# Antibody Fv against a DUF3775 domain: reading the helix-and-loop site

## The tryptophan and its surroundings

One tryptophan stands out in this site. It is the only one in the patch, a broad, flat, greasy surface among arginines and glutamates, and the heavy chain settles over it while the light chain covers an acidic helix alongside. The target is a DUF3775 domain-containing protein from Hyphomicrobiales, and the binder is an antibody Fv. Structures and shifts in binding alike come from a prediction model, not from the bench.

Target: MLTLDPGKVCRIVARARALDTGRPENFPEDRARRELLEIIRTLNEREQVELVALCWVGRRTYAPEEWEEALSEARAAHSERTAEYLAGLPLLADCLEGGLARFGQGCSGFEDGNL

Starting design: VH: EVQLQESGPSLVKPSQTLSLTCSVTGDLLRVYFVSWIRKFPGNKLEYMGYILDESMTGYHPSLKSRISITRDTSKNQHYLQLSSVTTEDTATYYCANMSLSYWGEGTLVTVSA VL: DIVLTQSPATLSVTPGDSVSLSCRASQSIDKKLHWYQQKSHESPRLLIKYASKLVSGIPSRFSGSGSGTDFTLSINSVETEDFGMYFCQQSYTGHKTFGGGTKLEIK

Backbone model:
């Protein structure tokens, strides 16, 4: 089923959520997004593909029982632009957290000791 | 329930641009990503391409120079444009979700002088 | 491109017969092969996904098998509503392709 380390997912959620809620009014428009993009690019192909599929489950385009279908379509669409796609998703943090929740997981324990 | 419906002109002249709209109703989250497929006379199906968002599309290699797939999420509509059409582009055009499990009714487009 | 070759092109049968339709891929596509039915003036209808998984609402007389390059759609005891075109489709790559189709017609 989901094989991506929940800790890696939750670190991305925390970074994406900070961008959504704490972003300066006019500055810096692209720097925060580029930093998120760089973090996602540290993931290997399998991990990026799983992250995309997790987002699609979180946004309810696929049900949790359709995980293998979501994963197959994400893998088939994967390219060097996958990280850009993820970094540009509106509400990426909500999608990822929602996806984790549909697999019985969450990020509350991740914040301990790292903030 | 998901519903997809294609719309656009049924007759297009050679060298013009074919433009079609796919309207999605019902469970919009299930069909957030749209693909376009066409069926030629003689029952040959061709996958034309898809859109995930404005930065991530995939096109059939033979169509790449002539095709554009776009969307307007505020209207729940997706668009197909195919430029420089010839009579060989005469086909029934379908929109579908990415995994091709939900299909529109299809619209016949004839390319003729 | 992954080429899918369907055979036979036409299959003439009497209702009650059992039939098998073949789809061969030009390279291994694992189990990422799907079967569709298309009747006149209708859109394609997904019957089988991932070689052998029957879609909800499809009659149990339909079944699929195969992996790699050779795939089969079987219809046990053909009914009059089953006549029409059958297509295979691969999703192994993002550039999805279809087979040329098999026409199932009344003898």
């Amino acid at each position: 089923m989901l094989t991506l380390d929940p800790g890696k997912v939750c670190r991305i959620v925390a970074r994406a959520r900070a961008l959504d809620t704490g972003r300066p009014e006019n500055f810096p428009e692209d720097r925060a997004r580029r930093e998120l993009l760089e973090i996602i690019r540290t993931l290997n192909e399998r991990e990026q593909v799983e992250l995309v599929a997790l987002c699609w489950v979180g946004r309810r385009t696929y049900a949790p029982e359709e995980w293998e279908e979501a994963l197959s379509e994400a893998r088939a669409a994967h390219s060097e632009r996958t990280a850009e796609y993820l970094a540009g998703l509106p509400l990426l943090a909500d999608c990822l957290e929602g996806g984790l929740a549909r697999f019985g997981q969450g990020c509350s324990g991740f914040e301990d000791g790292n903030l | 329930e998901v519903q997809l419906q294609e719309s656009g002109p049924s007759l297009v002249k050679p060298s013009q641009t074919l433009s079609l709209t796919c309207s999605v109703t019902g469970d919009l989250l299930r069909v957030y990503f749209v693909s376009w497929i066409r069926k030629f006379p003689g029952n040959k199906l061709e996958y034309m391409g898809y859109i995930l968002d404005e930065s991530m599309t995939g096109y059939h290699p033979s169509l790449k120079s002539r095709i554009s797939i776009t969307r307007d999420t505020s209207k729940n509509q997706h668009y197909l444009q195919l430029s420089s059409v010839t009579t060989e582009d005469t086909a029934t055009y379908y929109c579908a979700n990415m995994s091709l499990s939900y299909w529109g009714e299809g619209t016949l487009v004839t390319v003729s002088a | 491109d992954i080429v899918l070759t369907q055979s036979p092109a036409t299959l003439s049968v009497t209702p009650g017969d059992s039939v098998s339709l073949s789809c061969r891929a030009s390279q291994s596509i694992d189990k990422k092969l799907h079967w569709y039915q298309q009747k006149s003036h209708e859109s394609p209808r997904l019957l089988i996904k991932y070689a052998s998984k029957l879609v909800s609402g499809i009659p149990s007389r339909f079944s699929g098998s195969g992996s790699g390059t050779d795939f089969t759609l079987s219809i046990n005891s053909v009914e009059t509503e089953d006549f029409g075109m059958y297509f295979c489709q691969q999703s192994y790559t993002g550039h999805k392709t279809f087979g040329g189709g098999t026409k199932l017609e009344i003898k």

The tryptophan is Trp56. Binder residues carry the prefix H: or L:, target residues carry none, and numbering runs sequentially along each chain rather than by an antibody scheme. Each mutant is built on the running best, which at first is the starting design.

## First contacts: CDR-H1 and CDR-L3

The first mutant carries H:Y32D. In CDR-H1, H:Tyr32 packs against the helix residue Arg59. It is through H:Y32D that the binder is modified, and its predicted affinity for the target holds roughly steady, so the starting design stays the running best. H:Asp32 forms a salt bridge with Arg59, and H:Phe33 now leans on that arginine too. Charge pairing probably makes up for the lost aromatic packing.

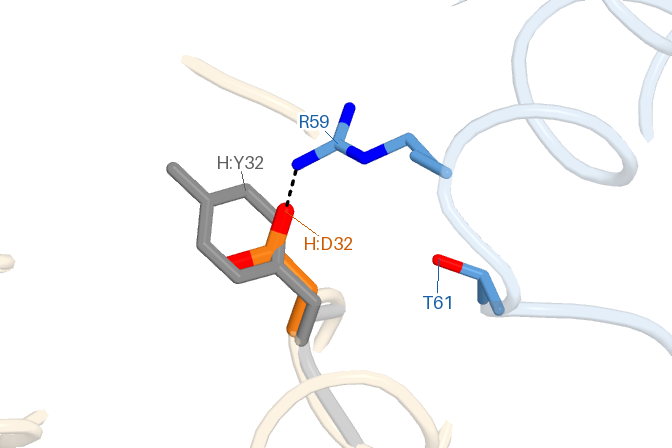
Close-up of H:Y32D near Arg59 and Thr61, with the old side chain gray, the new one orange and the target's residues blue. Dashes in these pictures mark polar contacts in a single prediction; some don't hold up in repeat predictions, and the text doesn't count them.

The next mutant carries L:S91W. L:Ser91, in CDR-L3, sits lightly against Ser72, Glu73 and Ala76. L:S91W is likely a setback, and the running best is unchanged. L:Trp91 packs against Glu69 and Ser72, but H:Leu52 loses Tyr85, H:Met98 loses Trp56, and H:Ser99 loses its hydrogen bond to Glu69. The likely reason is bulk: a large ring where a small residue fits seems to disturb its neighbours.

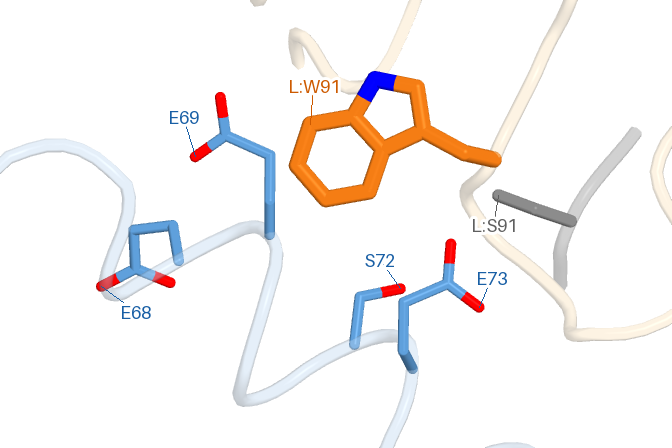
Close-up of L:S91W beside Glu68, Glu69, Ser72 and Glu73.

Another mutant carries H:F33L. H:Phe33 packs against Trp56 and Thr61. Assessed H:F33L; the binder is predicted to outperform the running best, and the leucine is carried forward. H:Leu33 still packs against Trp56, while H:Met98 loses its own contact there. The contact count does not explain the gain; a smaller, flexible greasy side chain may simply suit this spot better than a ring.

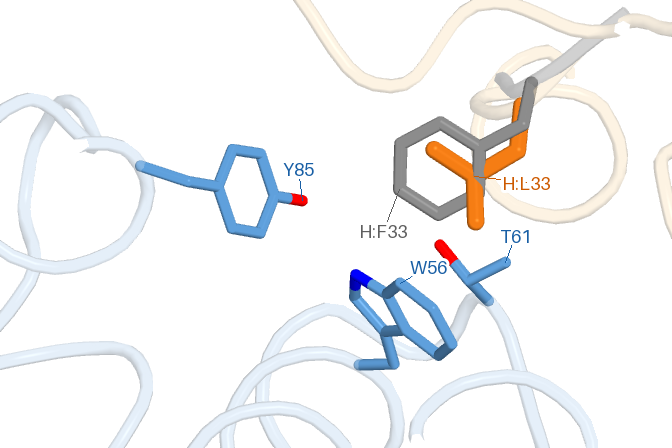
Close-up of H:F33L near Trp56, Thr61 and Tyr85.

The following mutant carries L:G94E. L:Gly94, in CDR-L3, lies loosely beside Ala76. It is through L:G94E that the binder is modified, and its predicted affinity for the target holds about steady, so the substitution is not kept. L:Glu94 makes only slight contact with Ala76 and Ala77, and H:Ser99 gains a hydrogen bond to Tyr62. Small, uncharged alanines offer a carboxylate no charge to pair with, which fits the flat result.

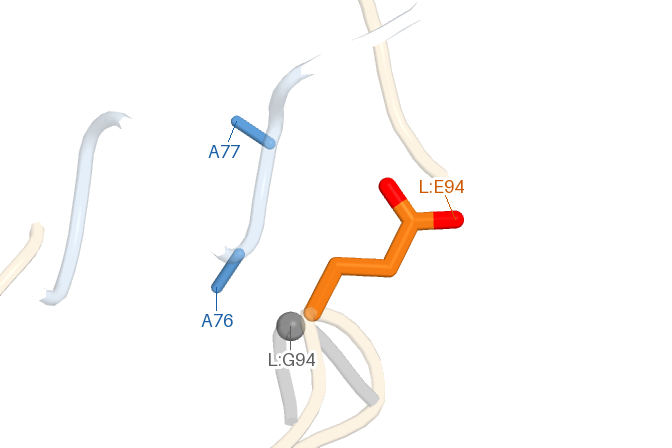
Close-up of L:G94E beside Ala76 and Ala77.

## The arginine corner, the alanine face and the framework lysine

The next mutant carries H:L29E. H:Leu29 packs against Arg60 in the target's loop, and its backbone hydrogen-bonds to Thr61. H:L29E is likely an improvement, and it joins the running best. H:Glu29 forms a salt bridge with Arg59 and keeps the backbone bond to Thr61; H:Ser99 also picks up a hydrogen bond to Tyr62. An acid beside two arginines probably suits the corner better than a greasy side chain.

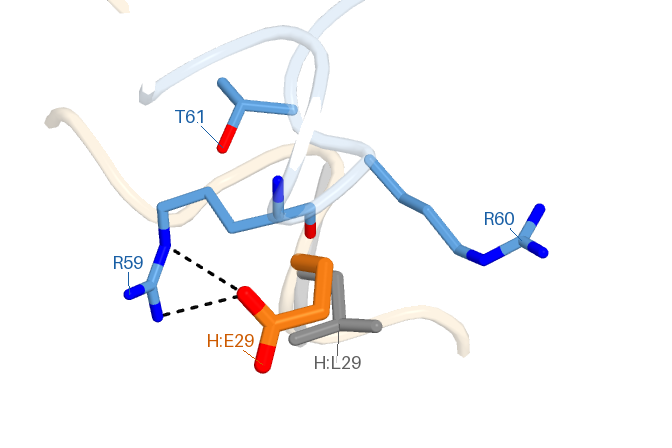
Close-up of H:L29E near Arg59, Arg60 and Thr61.

Another mutant carries H:Y50V. H:Tyr50, in CDR-H2, packs against Ala77 on the helix. Assessed H:Y50V; the binder is predicted to underperform the running best, which stands. H:Val50 finds no lasting contact with the target. H:Met98 regains Trp56 and L:Tyr50 reaches Ser72, but H:Glu29 loses its salt bridge with Arg59. Valine is probably too small to cover the surface that the tyrosine covers.

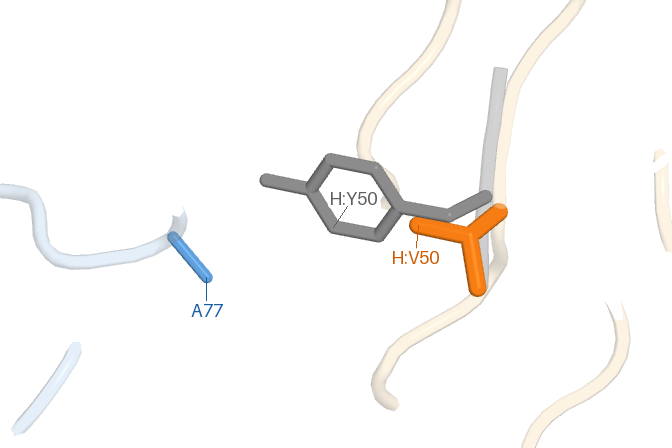
Close-up of H:Y50V beside Ala77.

The following mutant carries L:K49Y. L:Lys49 belongs to the framework, yet it forms a salt bridge with Glu69. It is through L:K49Y that the binder is modified, and its predicted affinity for the target falls sharply; the running best is unchanged. The model no longer settles on a trustworthy binding arrangement, so there are no new contacts to read. Tyrosine cannot supply the positive charge that pairs with Glu69, which likely contributes.

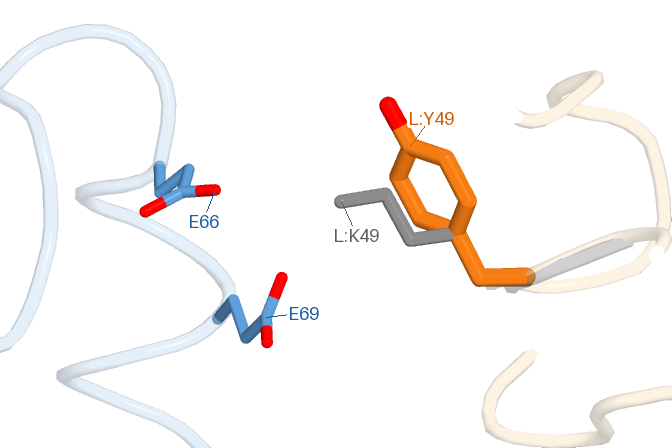
Close-up of L:K49Y near Glu66 and Glu69, with the mutant laid onto the earlier design's pose.

## The light chain along the acidic helix

The next mutant carries H:D53S, L:K32Y and L:Y50F together. H:Asp53 packs against Tyr85. L:Lys32 hydrogen-bonds to Ser72 but sits near the like-charged Arg75, and L:Tyr50 packs against Glu69. The trio is likely an improvement, and all three substitutions are carried forward. H:Ser53 keeps Tyr85, L:Tyr32 packs against Ser72 and Arg75, and L:Phe50 spreads over Glu68, Glu69 and Ser72. L:Lys31 and L:Lys53 gain salt bridges with Glu68, while H:Ser99 loses its bond to Glu69. Removing the lysine's clash of charge with Arg75 may help, but the shares of the three cannot be separated.

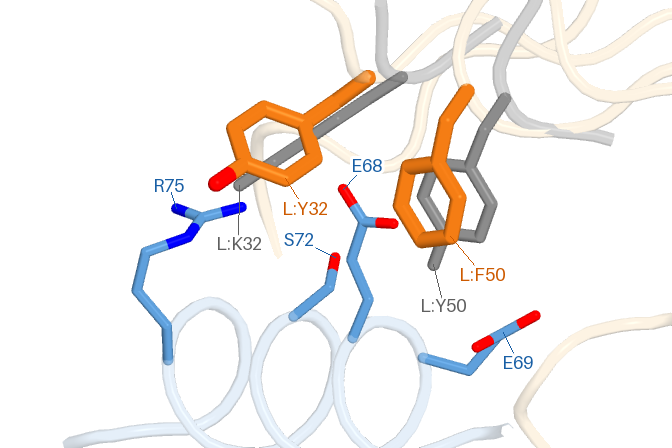
Close-up of L:Y50F and L:K32Y near Glu68, Glu69, Ser72 and Arg75.

Another mutant carries L:Y92I. L:Tyr92, in CDR-L3, meets Arg75 through a backbone hydrogen bond. Assessed L:Y92I; the binder is predicted to perform much like the running best, which is kept. L:Ile92 makes the same backbone bond. Since the side chain is not what makes this contact, exchanging it probably costs little.

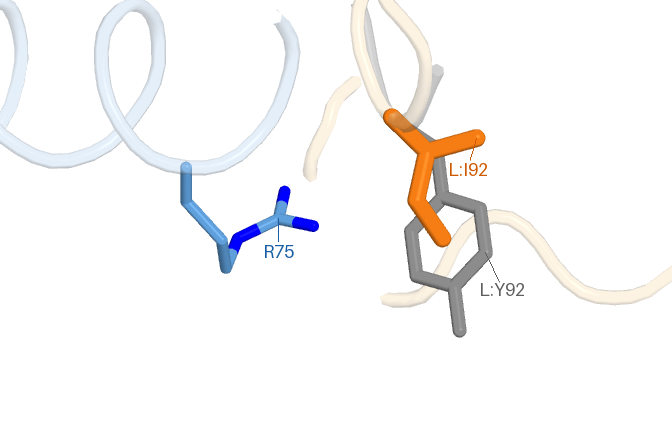
Close-up of L:Y92I beside Arg75.

The following mutant carries L:G94V, a second look at the glycine whose backbone pairs with that of Ala76. It is through L:G94V that the binder is modified, and its predicted affinity for the target stays about level; glycine remains in the running best. L:Val94 packs against Ala76 and Ala77, but H:Tyr50 loses Ala77 and H:Leu52 loses Trp56, gaining a backbone hydrogen bond to Tyr85. New greasy contact on one side seems to be offset by losses on the other.

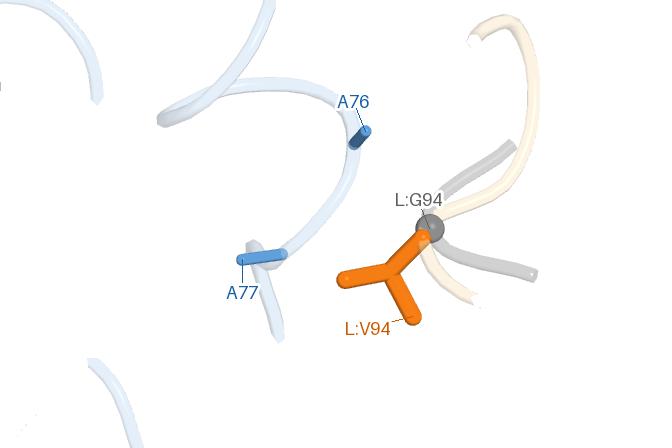
Close-up of L:G94V beside Ala76 and Ala77.

## Both chains at once: around Trp56, Tyr85 and Glu69

The next mutant carries H:L33V, H:S53Y and L:F50H. H:Leu33 packs against Trp56 and Thr61, H:Ser53 against Tyr85, and L:Phe50 against Glu68, Glu69 and Ser72. The combination is likely a setback, and none of it is kept. H:Val33 loses its hold on the target, H:Tyr53 still packs against Tyr85, and L:His50 keeps only Glu69. H:Met98 returns to Trp56, but H:Glu29 loses Arg59, H:Tyr50 loses Ala77 and H:Ser99 loses Tyr62. Valine's shorter reach may matter, though the three effects are not separated.

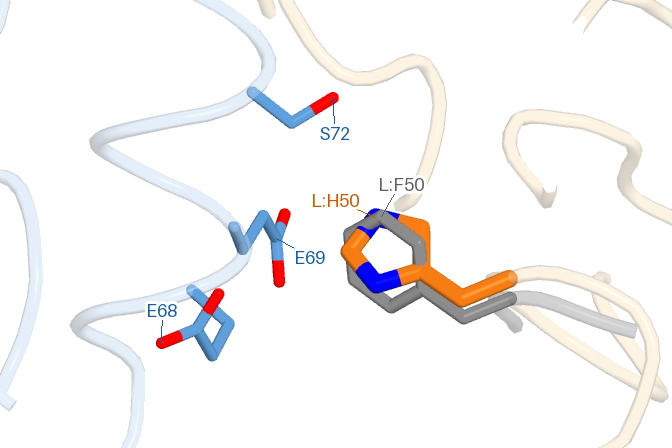
Close-up of L:F50H near Glu68, Glu69 and Ser72.

Another mutant carries H:L33K, H:L52S and L:K53Y. H:Leu33 covers Trp56 and Thr61, H:Leu52 packs against Trp56 and Tyr85, and L:Lys53 forms a salt bridge with Glu68. Assessed H:L33K, H:L52S and L:K53Y; the binder is predicted to underperform the running best by a wide margin, and the latter stands. No reliable binding arrangement emerges, so new contacts cannot be described. Together the substitutions strip greasy cover from Trp56 and a positive charge from beside Glu68, a plausible cause that cannot be pinned on any one of them.

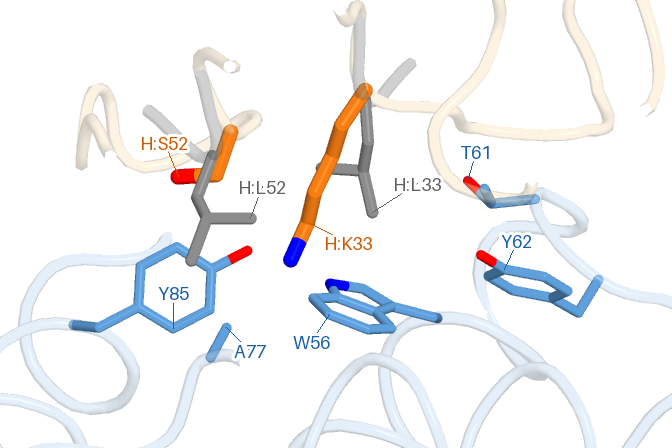
Close-up of H:L33K and H:L52S near Trp56, Thr61, Tyr62, Ala77 and Tyr85, with the mutant laid onto the earlier design's pose.

## Single positions: CDR-H3, CDR-H1, CDR-L3 and CDR-L2

The following mutant carries H:S99H. H:Ser99, in CDR-H3, hydrogen-bonds to Tyr62. It is through H:S99H that the binder is modified, and its predicted affinity for the target holds about steady; serine stays. H:His99 keeps the bond and adds packing against Tyr62, Glu69 and Glu73. The contacts alone do not explain why this extra surface brings no predicted gain.

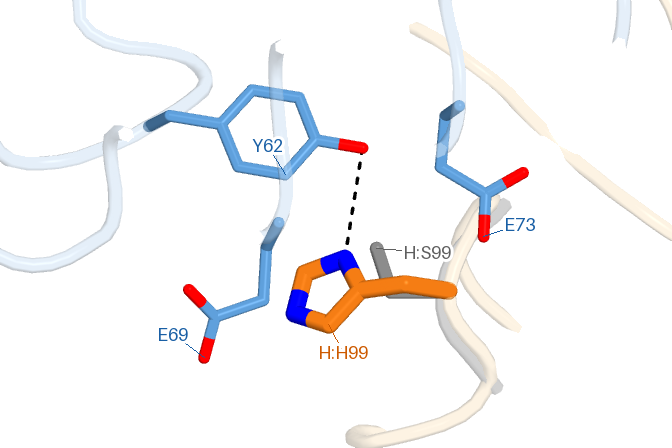
Close-up of H:S99H near Tyr62, Glu69 and Glu73.

The next mutant carries H:E29D. H:Glu29 forms a salt bridge with Arg59, packs against Arg60 and holds Thr61 through its backbone. H:E29D is likely close to a wash, and glutamate is retained. H:Asp29 reproduces all three contacts. The two acids carry the same charge, which probably matters more here than the difference in length.

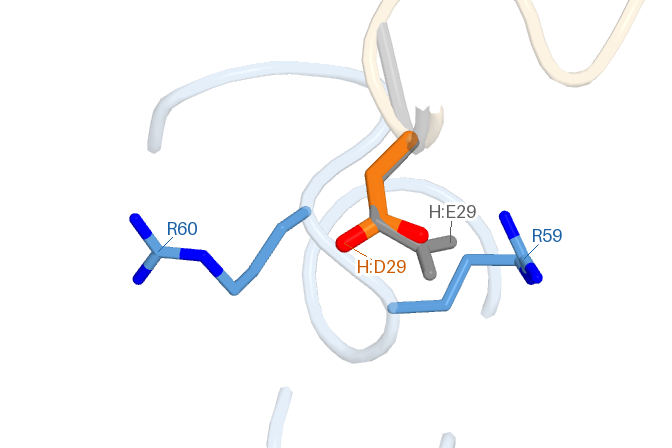
Close-up of H:E29D near Arg59 and Arg60.

Another mutant carries L:Y92F, at the residue whose backbone hydrogen-bonds to Arg75. Assessed L:Y92F; the binder is predicted to perform about like the running best, which does not change. L:Phe92 keeps the backbone bond. As with isoleucine, the side chain appears to matter little.

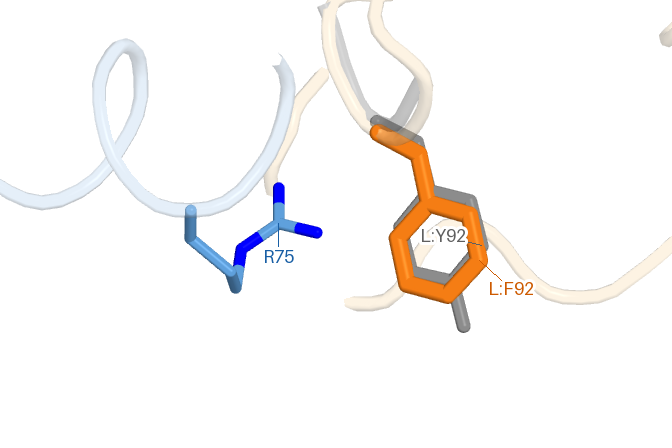
Close-up of L:Y92F beside Arg75.

The following mutant carries L:F50Y, at the ring that lies over Glu68, Glu69 and Ser72. It is through L:F50Y that the binder is modified, and its predicted affinity for the target is nearly unchanged; phenylalanine stays. L:Tyr50 packs against Glu69 alone, L:Lys49 loses its packing there, and H:Ser99 gains a hydrogen bond to Glu69. Either aromatic ring seems to serve.

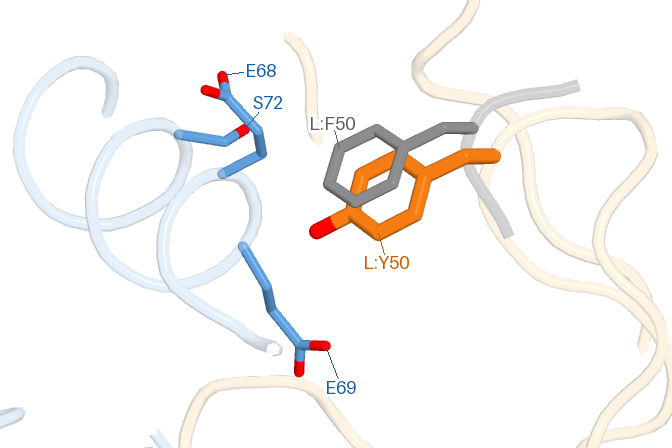
Close-up of L:F50Y near Glu68, Glu69 and Ser72.

## CDR-H1 and CDR-L2 together

The next mutant carries H:E29L, H:L33F and L:F50Y. H:Glu29 holds Arg59, Arg60 and Thr61, H:Leu33 covers Trp56 and Thr61, and L:Phe50 spans Glu68, Glu69 and Ser72. The trio is likely a setback, and the running best stands. H:Leu29 keeps Arg60 and Thr61 but not the salt bridge with Arg59, H:Phe33 keeps both of its contacts, and L:Tyr50 retains Glu69 and Ser72. L:Lys53 also loses Glu68. Because L:F50Y alone is nearly neutral, suspicion falls on the two heavy-chain substitutions, without dividing it between them.

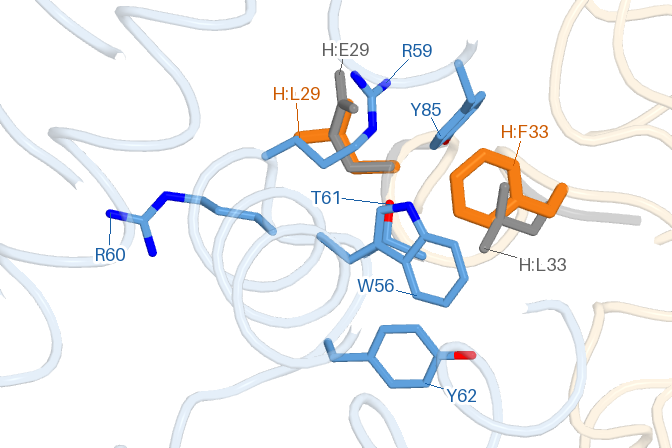
Close-up of H:E29L and H:L33F near Trp56, Arg59, Arg60, Thr61, Tyr62 and Tyr85.

Another mutant carries H:R30D, H:L33M and L:F50S. H:Arg30 hydrogen-bonds to the backbone of Thr61 and forms a salt bridge with Glu66; H:Leu33 and L:Phe50 make the contacts already described. Assessed H:R30D, H:L33M and L:F50S; the binder is predicted to fall far short of the running best. H:Asp30 only grazes Thr61, H:Met33 keeps Trp56 and Thr61, and L:Ser50 hydrogen-bonds to Glu69. H:Glu29 also loses Arg60 and its bond to Thr61. Swapping a positive charge for a negative one opposite Glu66 is a likely contributor, but the mutant does not isolate it.

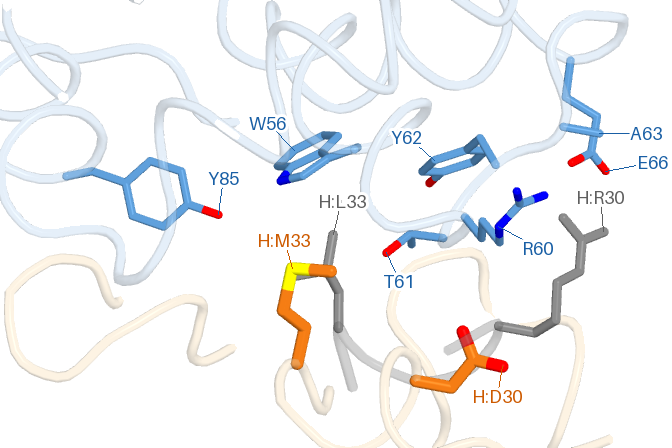
Close-up of H:L33M and H:R30D near Trp56, Arg60, Thr61, Tyr62, Ala63, Glu66 and Tyr85.

## The whole interface

The overall best is the mutant that adds H:D53S, L:K32Y and L:Y50F to H:F33L and H:L29E. It is predicted to bind far better than the starting design.

Final design: VH: EVQLQESGPSLVKPSQTLSLTCSVTGDLERVYLVSWIRKFPGNKLEYMGYILSESMTGYHPSLKSRISITRDTSKNQHYLQLSSVTTEDTATYYCANMSLSYWGEGTLVTVSA VL: DIVLTQSPATLSVTPGDSVSLSCRASQSIDKYLHWYQQKSHESPRLLIKFASKLVSGIPSRFSGSGSGTDFTLSINSVETEDFGMYFCQQSYTGHKTFGGGTKLEIK

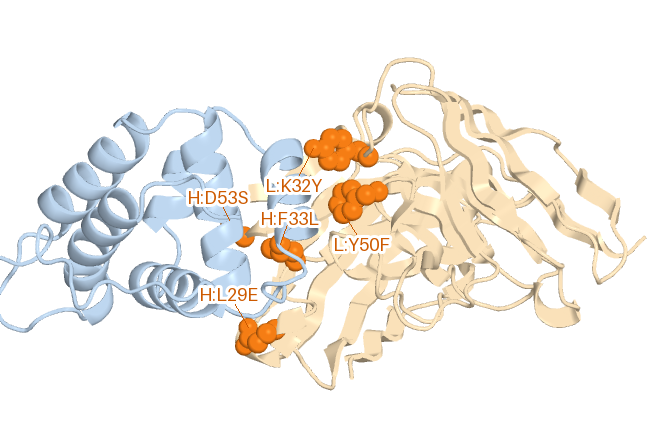
The whole final complex, with the target pale blue, the binder pale orange and the side chains that differ from the start shown as orange spheres.

## What this target wants from a binder

The predictions favor matching charge around a greasy centre. Over Trp56, position H:33 favors leucine over phenylalanine; valine, lysine and methionine appear there only in losing combinations, so their own effects stay open. H:Leu52 shares this surface, and its serine substitution is likewise untested alone. At H:50, tyrosine is favored over the smaller valine beside Ala77.

At the arginine corner, H:29 wants an acid: glutamate is favored over leucine, and aspartate does about as well. H:Arg30 faces Glu66 with the opposite charge, and reversing it is a poor bet, though that rests on a combined mutant. H:32 accepts tyrosine or aspartate.

Along the acidic helix, positive charge belongs on the light chain. L:Lys49 is the clearest case, since losing it alone is predicted to be very costly. L:Lys31 and L:Lys53 pair with Glu68 and L:Lys96 with Glu73, but none of these is tested singly. Near Arg75, tyrosine at L:32 comes with a gain, shared with two other substitutions. L:50 takes phenylalanine or tyrosine about equally, while histidine and serine occur only in losing combinations.

Some positions are forgiving: L:92 contacts Arg75 through its backbone, L:94 tolerates glycine, glutamate or valine, and H:99 takes serine or histidine. What to avoid is bulk at L:91, where tryptophan is predicted to do harm, and any exchange that leaves the target's charged residues without a partner.